# A minibinder for the transcriptional regulator TrmB

Our target was TrmB, a transcriptional regulator from Bacillota.

Target sequence: MAASKEEVIKNLVGIGFNQYEAKTYVALLQNPNSTAYELSKNSGVPQSKVYETIKNLVSKGLAVAEGQRPVKYSPLPIEEFLERYKKSVEESVSFLKKNLKDINDQPQIDYMWHFEGRDRILNKVSSMINNAEKNLYFEIWIDELEILCDDLIKAEDRGVDIVLVQYGHNNSCDIGKVYYHQMDGMEKDAERVGRWLTVIKDARESLFGIFKEDNNYAIWTQNKSFMLMAESFISHDIYIAEMYSKYKDLIEQEFGPNFKKLRDIISIG

Starting minibinder: SAEAIARRILDQLNAAADDSGLGRIDLKNPNVRRALDIFVAKYFFWFYGSDSDDEEFDDFMAEAERFFDERAQ

Backbone model:
């Protein structure tokens, strides 16, 4: 199915045409060798505006004027304009990536960004993974890990050190160093509490998220105090996972399944 | 108790802020409160887990929230 005229006009506006220019260019493509009057009629652009609009298209290299009495206009192919636009956008992006750091002398280390909705949270985490240069540390449930696995594989291929504390069962994502949190009943607890997510990127950025059926949100920050809290969570989970994996029988004999006797000490209060 | 855990979280964050030369945690900032809710929920999971029910969790979270509200004044 061919794209509608409205869709074409919308996309032309998106790459720098104004509304009248887009309408006039489409009319010119449909009716080459047209007078300005004919273009105004065929495009719906007012006669008071059509001459300026055509002049702008000529200056963009998208139309040519021919003849006299009357002057007629024909379209030029858009390919050169599109390549110039693409190159210009690429150059602007490169310039901004390089130079925005110099404008911000003090990072907003106390600033905390709120993300709401599962897709927005996962898109942010995907961006963090794709921009990671040195290390990524996670507390993550299998439900979210499965979605991010391809990104993590690419990060590992780039040489990023990846450490995961994984909650949930059946991991098919073979990347980094994985520590499995092996407490019974985790799925029921996740229904009550939510599935949490902790991400530390390059020892500079942290994200804290929670996924619950009707409440998914995350907080991203460069605040070092929060990053150190995240490190504490991940470190303690690793300690527990390693001790349990190696000394499960002794631990369960002494403290009960899932450290129940130790957890009961706290619940006595 | 929820108050004890909420206090522990806040003290740890403020101690890390002091050690790093950063400002103390602003309990009036709603994004700080959202992050604290996640931390409190994680501590509830660690200390109570499957031995609790939804009402106990809701009460725990509400108690922690009251602690933070009082400290924000």
């Amino acid at each position: 199915m061919a794209a509608s005229k409205e869709e074409v006009i919308k996309n032309l506006v998106g790459i720098g045409f104004n509304q009248y220019e887009a309408k006039t260019y489409v009319a010119l493509l449909q009716n080459p060798n047209s007078t300005a009057y004919e273009l105004s009629k065929n495009s719906g652009v007012p006669q008071s505006k059509v001459y300026e609009t055509i002049k702008n298209l000529v200056s963009k290299g998208l139309a040519v004027a021919e003849g006299q009495r009357p002057v007629k206009y024909s379209p030029l192919p858009i390919e050169e304009f599109l390549e110039r636009y693409k190159k210009s956008v690429e150059e602007s992006v490169s310039f901004l990536k390089k130079n925005l750091k110099d404008i911000n002398d003090q990072p907003q280390i106390d600033y905390m960004w709120h993300f709401e909705g599962r897709d927005r949270i996962l898109n942010k985490v995907s961006s963090m993974i794709n921009n990671a240069e040195k290390n990524l540390y996670f507390e993550i449930w299998i439900d979210e890990l499965e979605i991010l696995c391809d990104d993590l594989i690419k990060a590992e291929d780039r040489g990023v050190d990846i450490v995961l504390v994984q909650y949930g069962h059946n991991n098919s994502c073979d990347i980094g160093k994985v520590y499995y949190h092996q407490m019974d009943g985790m799925e029921k607890d996740a229904e009550r509490v939510g599935r949490w997510l902790t991400v530390i990127k390059d020892a500079r950025e942290s994200l804290f998220g929670i996924f619950k059926e009707d409440n998914n949100y995350a907080i991203w920050t460069q605040n070092k105090s929060f990053m150190l809290m995240a490190e504490s969570f991940i470190s303690h989970d690793i300690y527990i996972a390693e001790m349990y994996s190696k000394y499960k029988d002794l631990i369960e004999q002494e403290f009960g399944p899932n450290f129940k006797k130790l957890r009961d000490i706290i619940s006595i209060g | 108790s929820a108050e004890a855990i909420a206090r522990r979280i806040l003290d740890q964050l403020n101690a890390a802020a002091d050690d790093s030369g950063l400002g103390r945690i602003d309990l009036k900032n709603p994004n700080v409160r959202r992050a604290l809710d996640i931390f409190v929920a994680k501590y509830f999971f660690w200390f109570y887990g499957s031995d609790s029910d939804d009402e106990e969790f809701d009460d725990f979270m509400a108690e922690a929230e009251r602690f933070f509200d009082e400290r924000a004044q």

The structures and binding effects that follow are computed estimates, and none has been tested experimentally.

## 1. A17G

We began in the binder's first helix, where Ala17 only grazed the target's Ser225. For the A17G variant, predicted affinity declined, so the starting sequence remained our working design. Glycine made a backbone hydrogen bond to Ser225, but its flexibility may have destabilized the helix.

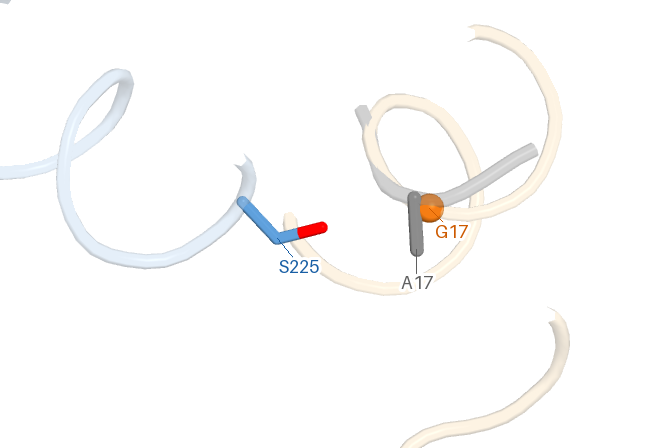
A17G beside target Ser225, with the old side chain gray, the new one orange and target residues blue. Each close-up shows one of several predicted models, with close polar atoms joined by dashes; the text follows the consensus of the predictions, so the two can differ.

## 2. L13H

One turn earlier, Leu13 lay against the target's Ser225, Phe226 and Met229, hydrogen-bonding to Ser225 through its backbone. Of the working design and the L13H variant, the better predicted binder was the working design, by far. No reliable bound arrangement emerged. A polar ring probably suited this largely greasy patch poorly.

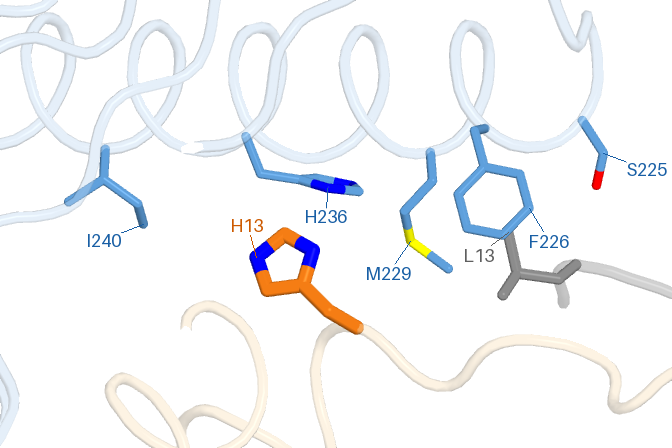
L13H laid onto the earlier design's pose, with target Ser225, Phe226 and Met229.

## 3. F57M

Over in the binder's third helix, Phe57 rested on the target's Arg192 and Val193. With F57M, the binder was predicted to perform like the working design, and we kept phenylalanine. Methionine retained only the Val193 contact, suggesting that an aromatic ring was dispensable here.

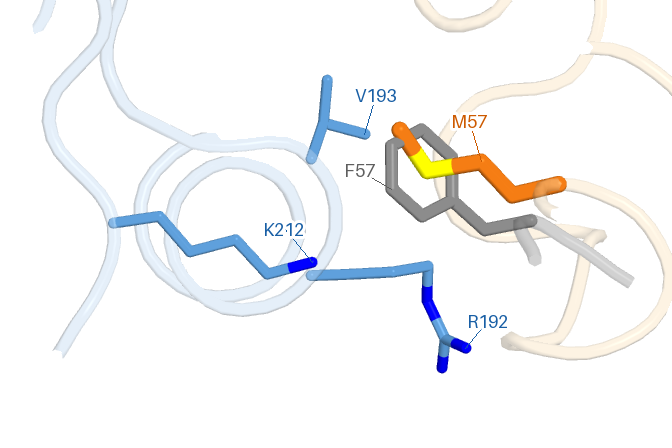
F57M with target Arg192, Val193 and Lys212.

## 4. W46F

In the binder's second helix, Trp46 leaned on the target's Ile240. The computed verdict on W46F was beneficial, and it entered the working design. Phenylalanine met the target's Tyr167, His181 and Trp196, while the binder's Phe45 gained Trp141 and Val193. The smaller ring may have let this stretch settle more comfortably among the target's aromatic residues.

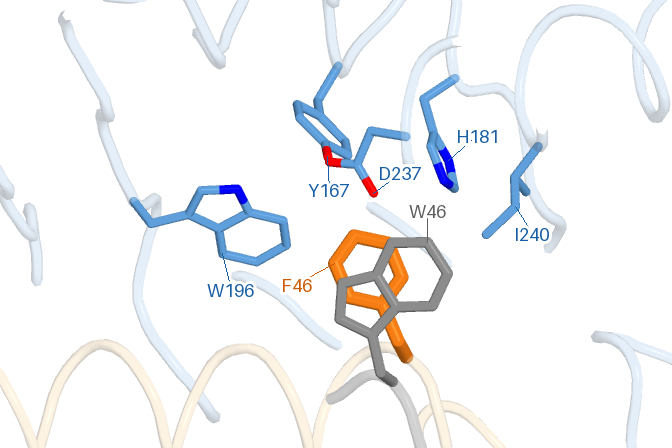
W46F with target Tyr167, His181, Trp196 and Ile240.

## 5. A17V

Back to the binder's Ala17, whose backbone now hydrogen-bonded to the target's Ser225. A17V, placed in the working design, shifted predicted binding very unfavorably. The hydrogen bond survived, so it could not explain the drop. Both glycine and β-branched valine form helices less readily than alanine, which might account for both results.

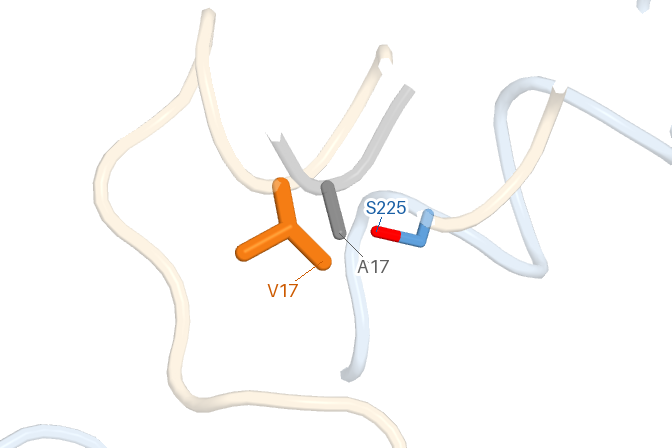
A17V beside target Ser225.

## 6. I25W

Ile25, in the loop after the binder's first helix, touched the target's Phe226. According to the prediction, I25W made the binder much worse at holding the target. Tryptophan contacted Ser225 instead, and the binder's Val32 also lost Phe226, while its Leu22 lost Lys224. The large ring apparently disrupted a whole cluster.

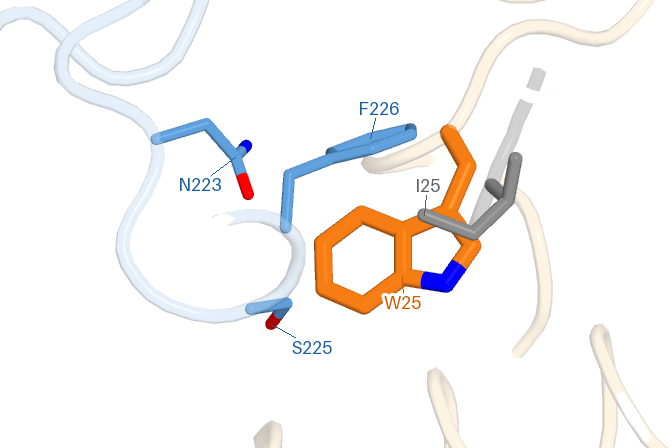
I25W with target Asn223, Ser225 and Phe226.

## 7. Q12W

Gln12, in the binder's first helix, touched the target's Met229 and hydrogen-bonded to Ser232. For the Q12W variant, modelled affinity fell. Tryptophan kept Met229 and reached Leu228, but gave up the hydrogen bond. The extra hydrophobic contact perhaps could not repay the loss of a polar partner.

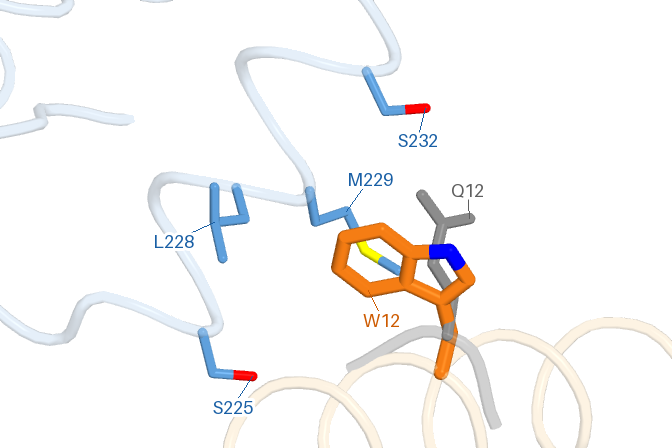
Q12W with target Leu228, Met229 and Ser232.

## 8. A16Y

A turn further along, the binder's Ala16 sat against the target's Ser225 and Leu228. Between the working design and the A16Y variant, the prediction favored the variant, so tyrosine joined Phe46 in the working design. It kept both contacts and extended to Met229, while the binder's Ser20 met Lys224. Although some neighboring contacts disappeared, the ring probably covered hydrophobic surface that alanine had left exposed.

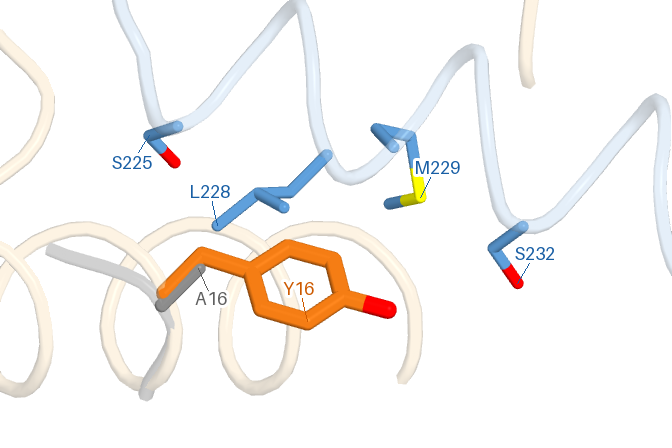
A16Y with target Ser225, Leu228 and Met229.

## 9. G49Q

Just past the binder's second helix, Gly49 brushed the target's Asp189, Arg192 and Arg263. With G49Q, the binder was expected to underperform the working design. Glutamine lay against Asp189 and Arg263, with a backbone hydrogen bond to the latter, but the binder's Arg34 lost the target's Tyr217. The loop may have needed a backbone shape that glycine adopts more easily.

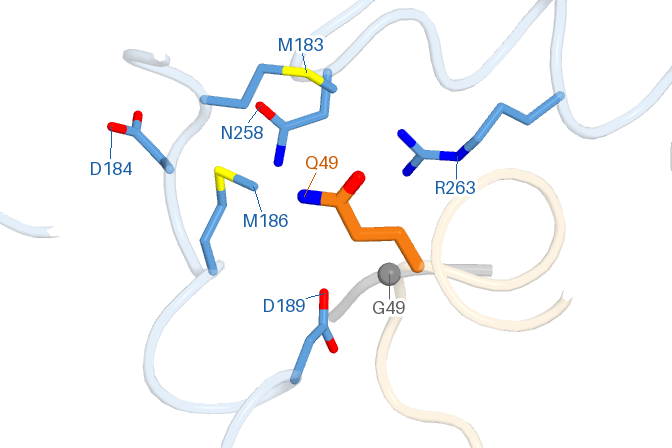
G49Q with target Asp189 and Arg263 among its neighbors.

## 10. F39W

Phe39, midway along the binder's second helix, nestled among the target's Phe208, Phe226, Met229 and Phe233. F39W was predicted to be inconsequential, and we left it behind. Tryptophan preserved those contacts and added Ala230. The pocket seemed to have room for a larger ring without rewarding it.

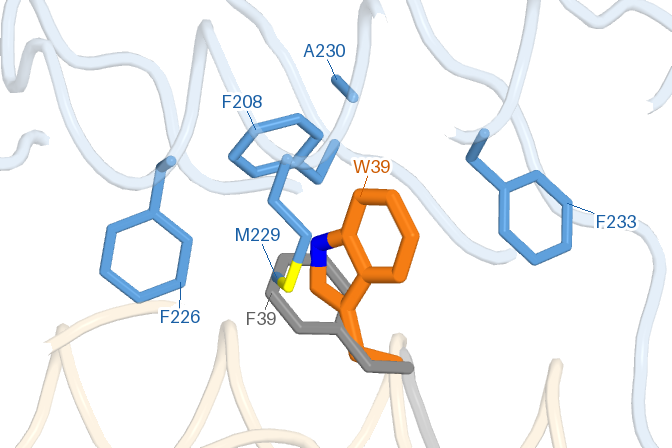
F39W with target Phe208, Phe226, Met229, Ala230 and Phe233.

## 11. S1G

At the binder's N-terminus, Ser1 skimmed the target's Ser267. Introducing S1G left predicted binding where it was, so serine stayed. Glycine made equally faint contact with the target's Ile268 and Gly269, suggesting that this meeting of chain ends contributed little.

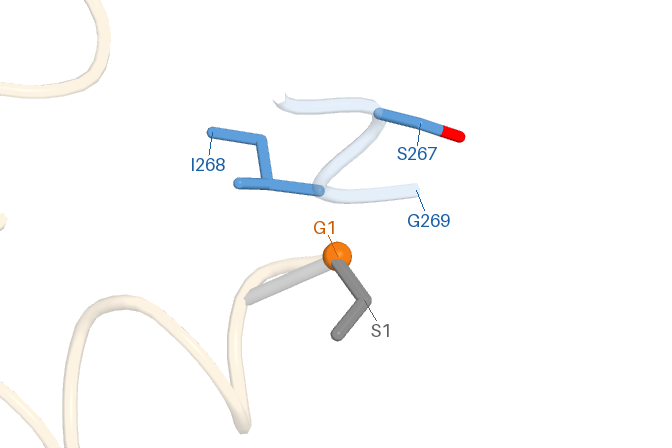
S1G with target Ser267, Ile268 and Gly269.

## 12. F47M

Late in the binder's second helix, Phe47 rested against the target's Ile266. By the calculation, F47M made the binder no better or worse at holding the target, and it was set aside. Methionine only grazed Arg263 and Ile266, so close packing here was probably not essential.

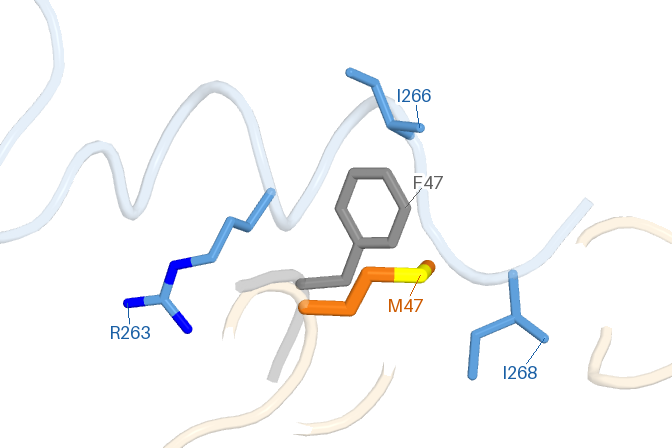
F47M with target Arg263, Ile266 and Ile268.

## 13. I38D

In the same helix, Ile38 pressed against the target's strands at Phe208, Gly209, Ile210 and Tyr217. For the I38D variant, predicted affinity dropped sharply. The complex could no longer be modelled with confidence. Burying a carboxylate against nonpolar surface means stripping away its water with little in return, the likely problem here.

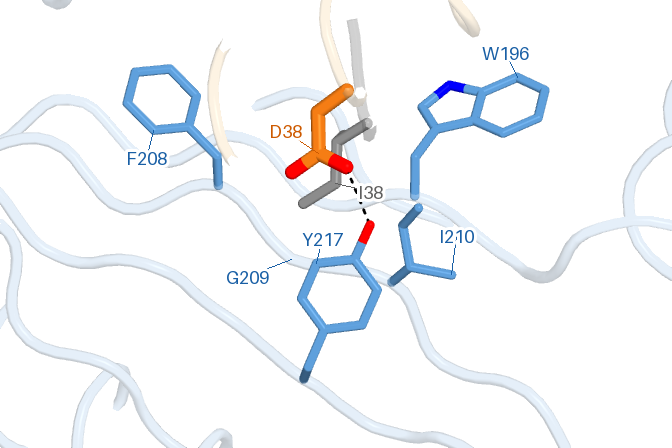
I38D with target Phe208, Gly209, Ile210 and Tyr217.

## 14. S50Y

The binder's Ser50, in the loop before its third helix, lightly touched the target's Gly185 and Asp189. Of the working design and the S50Y variant, the working design was the better predicted binder. Tyrosine reached the target's Asn258 and made a backbone hydrogen bond to Asp189, while the binder's Arg34 lost its hydrogen bond to Tyr217. A rigid ring may have suited these polar surroundings poorly.

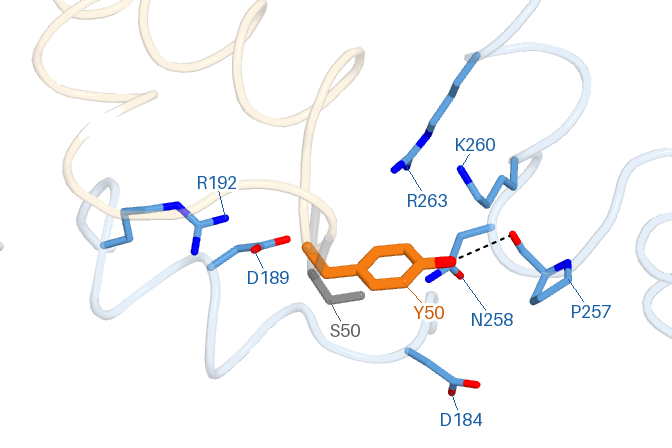
S50Y with target Asp189 and Asn258 among its neighbors.

## 15. S50K

S50K replaced the same serine, beside the target's Gly185 and Asp189. This binder was predicted to match the working design, and we retained serine. Lysine hydrogen-bonded to the backbone of the target's Asp184 and, through its own backbone, to Asp189. A flexible, charged side chain seemed easier to accommodate than tyrosine, though the new bonds brought no clear gain.

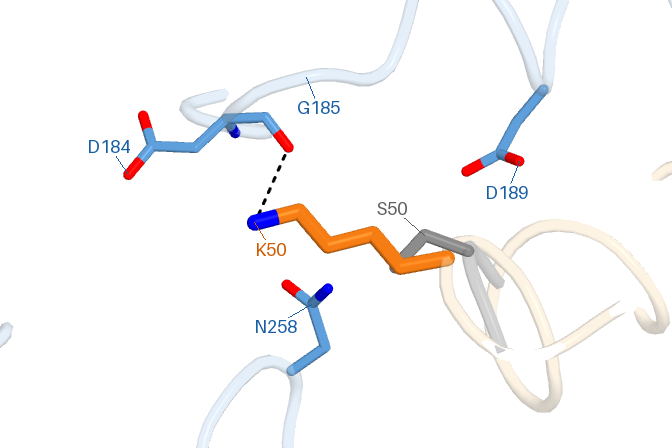
S50K with target Asp184, Gly185 and Asp189.

## 16. K42I

Lys42, in the binder's second helix, lay against the target's Trp196 and Phe233 and formed a salt bridge with Glu139. The computed verdict on K42I was strongly detrimental. Isoleucine kept the aromatic contacts but could not make the salt bridge, probably leaving Glu139 covered without a counter-charge.

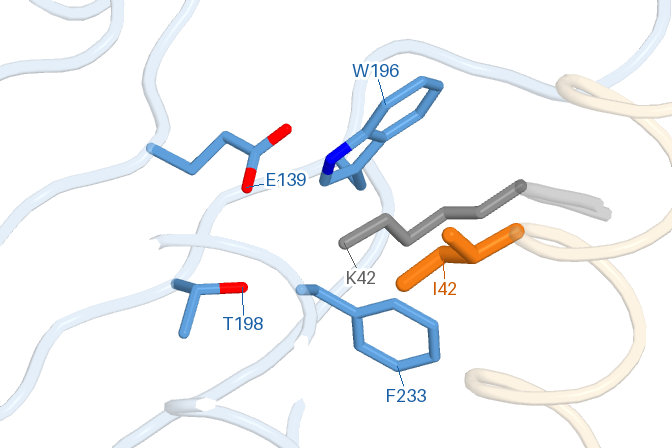
K42I with target Glu139, Trp196 and Phe233.

## 17. N31H

Early in that helix, Asn31 touched the target's Met112 and Ile219 and hydrogen-bonded to the Met112 backbone. N31H, placed in the working design, shifted predicted binding unfavorably. Histidine touched Met112 and the target's His114, but lost Ile219 and the hydrogen bond. Asparagine's compact amide probably fitted that backbone better.

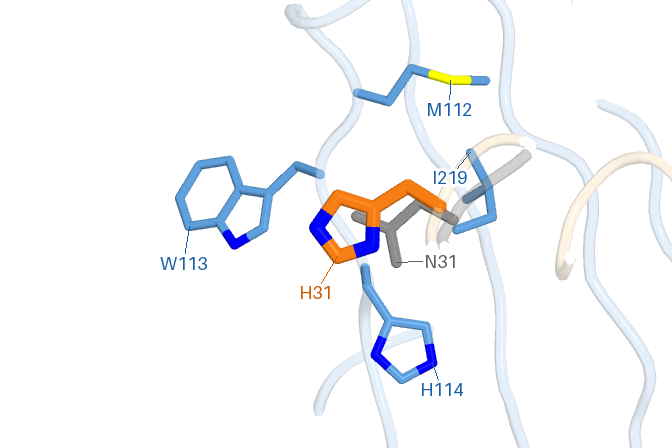
N31H with target Met112, His114 and Ile219.

## What this target wants from a binder

The best design carried W46F + A16Y and was predicted to bind better than the starting sequence, with a confidently modelled interface.

Final sequence: SAEAIARRILDQLNAYADDSGLGRIDLKNPNVRRALDIFVAKYFFFFYGSDSDDEEFDDFMAEAERFFDERAQ

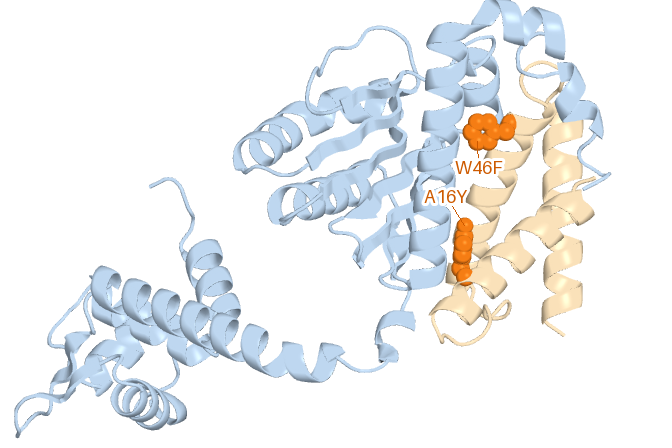
The final complex, with the target pale blue, the binder pale orange and the changed side chains as orange spheres.

So where did this leave us? The predictions favored a hydrophobic core, with the binder's Leu13 and Ile25 against the target's Phe226, Ile38 on the strands around Phe208, and phenylalanine or tryptophan at binder position 39. They also favored Tyr16 across the target's Leu228 and Met229, and phenylalanine over tryptophan at position 46. That last preference lacked a firm explanation, since in the final model Phe46 showed a backbone hydrogen bond to the target's Arg263 in place of its earlier aromatic contacts.

Among polar residues, the predictions favored the binder's Lys42 for pairing with the target's Glu139, Asn31 for bonding to the Met112 backbone, and glutamine over tryptophan at position 12. Ala17 and Gly49 were best left alone, while binder positions 1, 47 and 57 tolerated the substitutions tried.

The changes to avoid, by these predictions, were polar or charged groups at binder positions 13 and 38, bulky rings at 12, 25 and 50, and removal of the charge at 42. Extra contacts alone did not guarantee better predicted binding: the side chain had to suit both the target's surface and the binder's own backbone.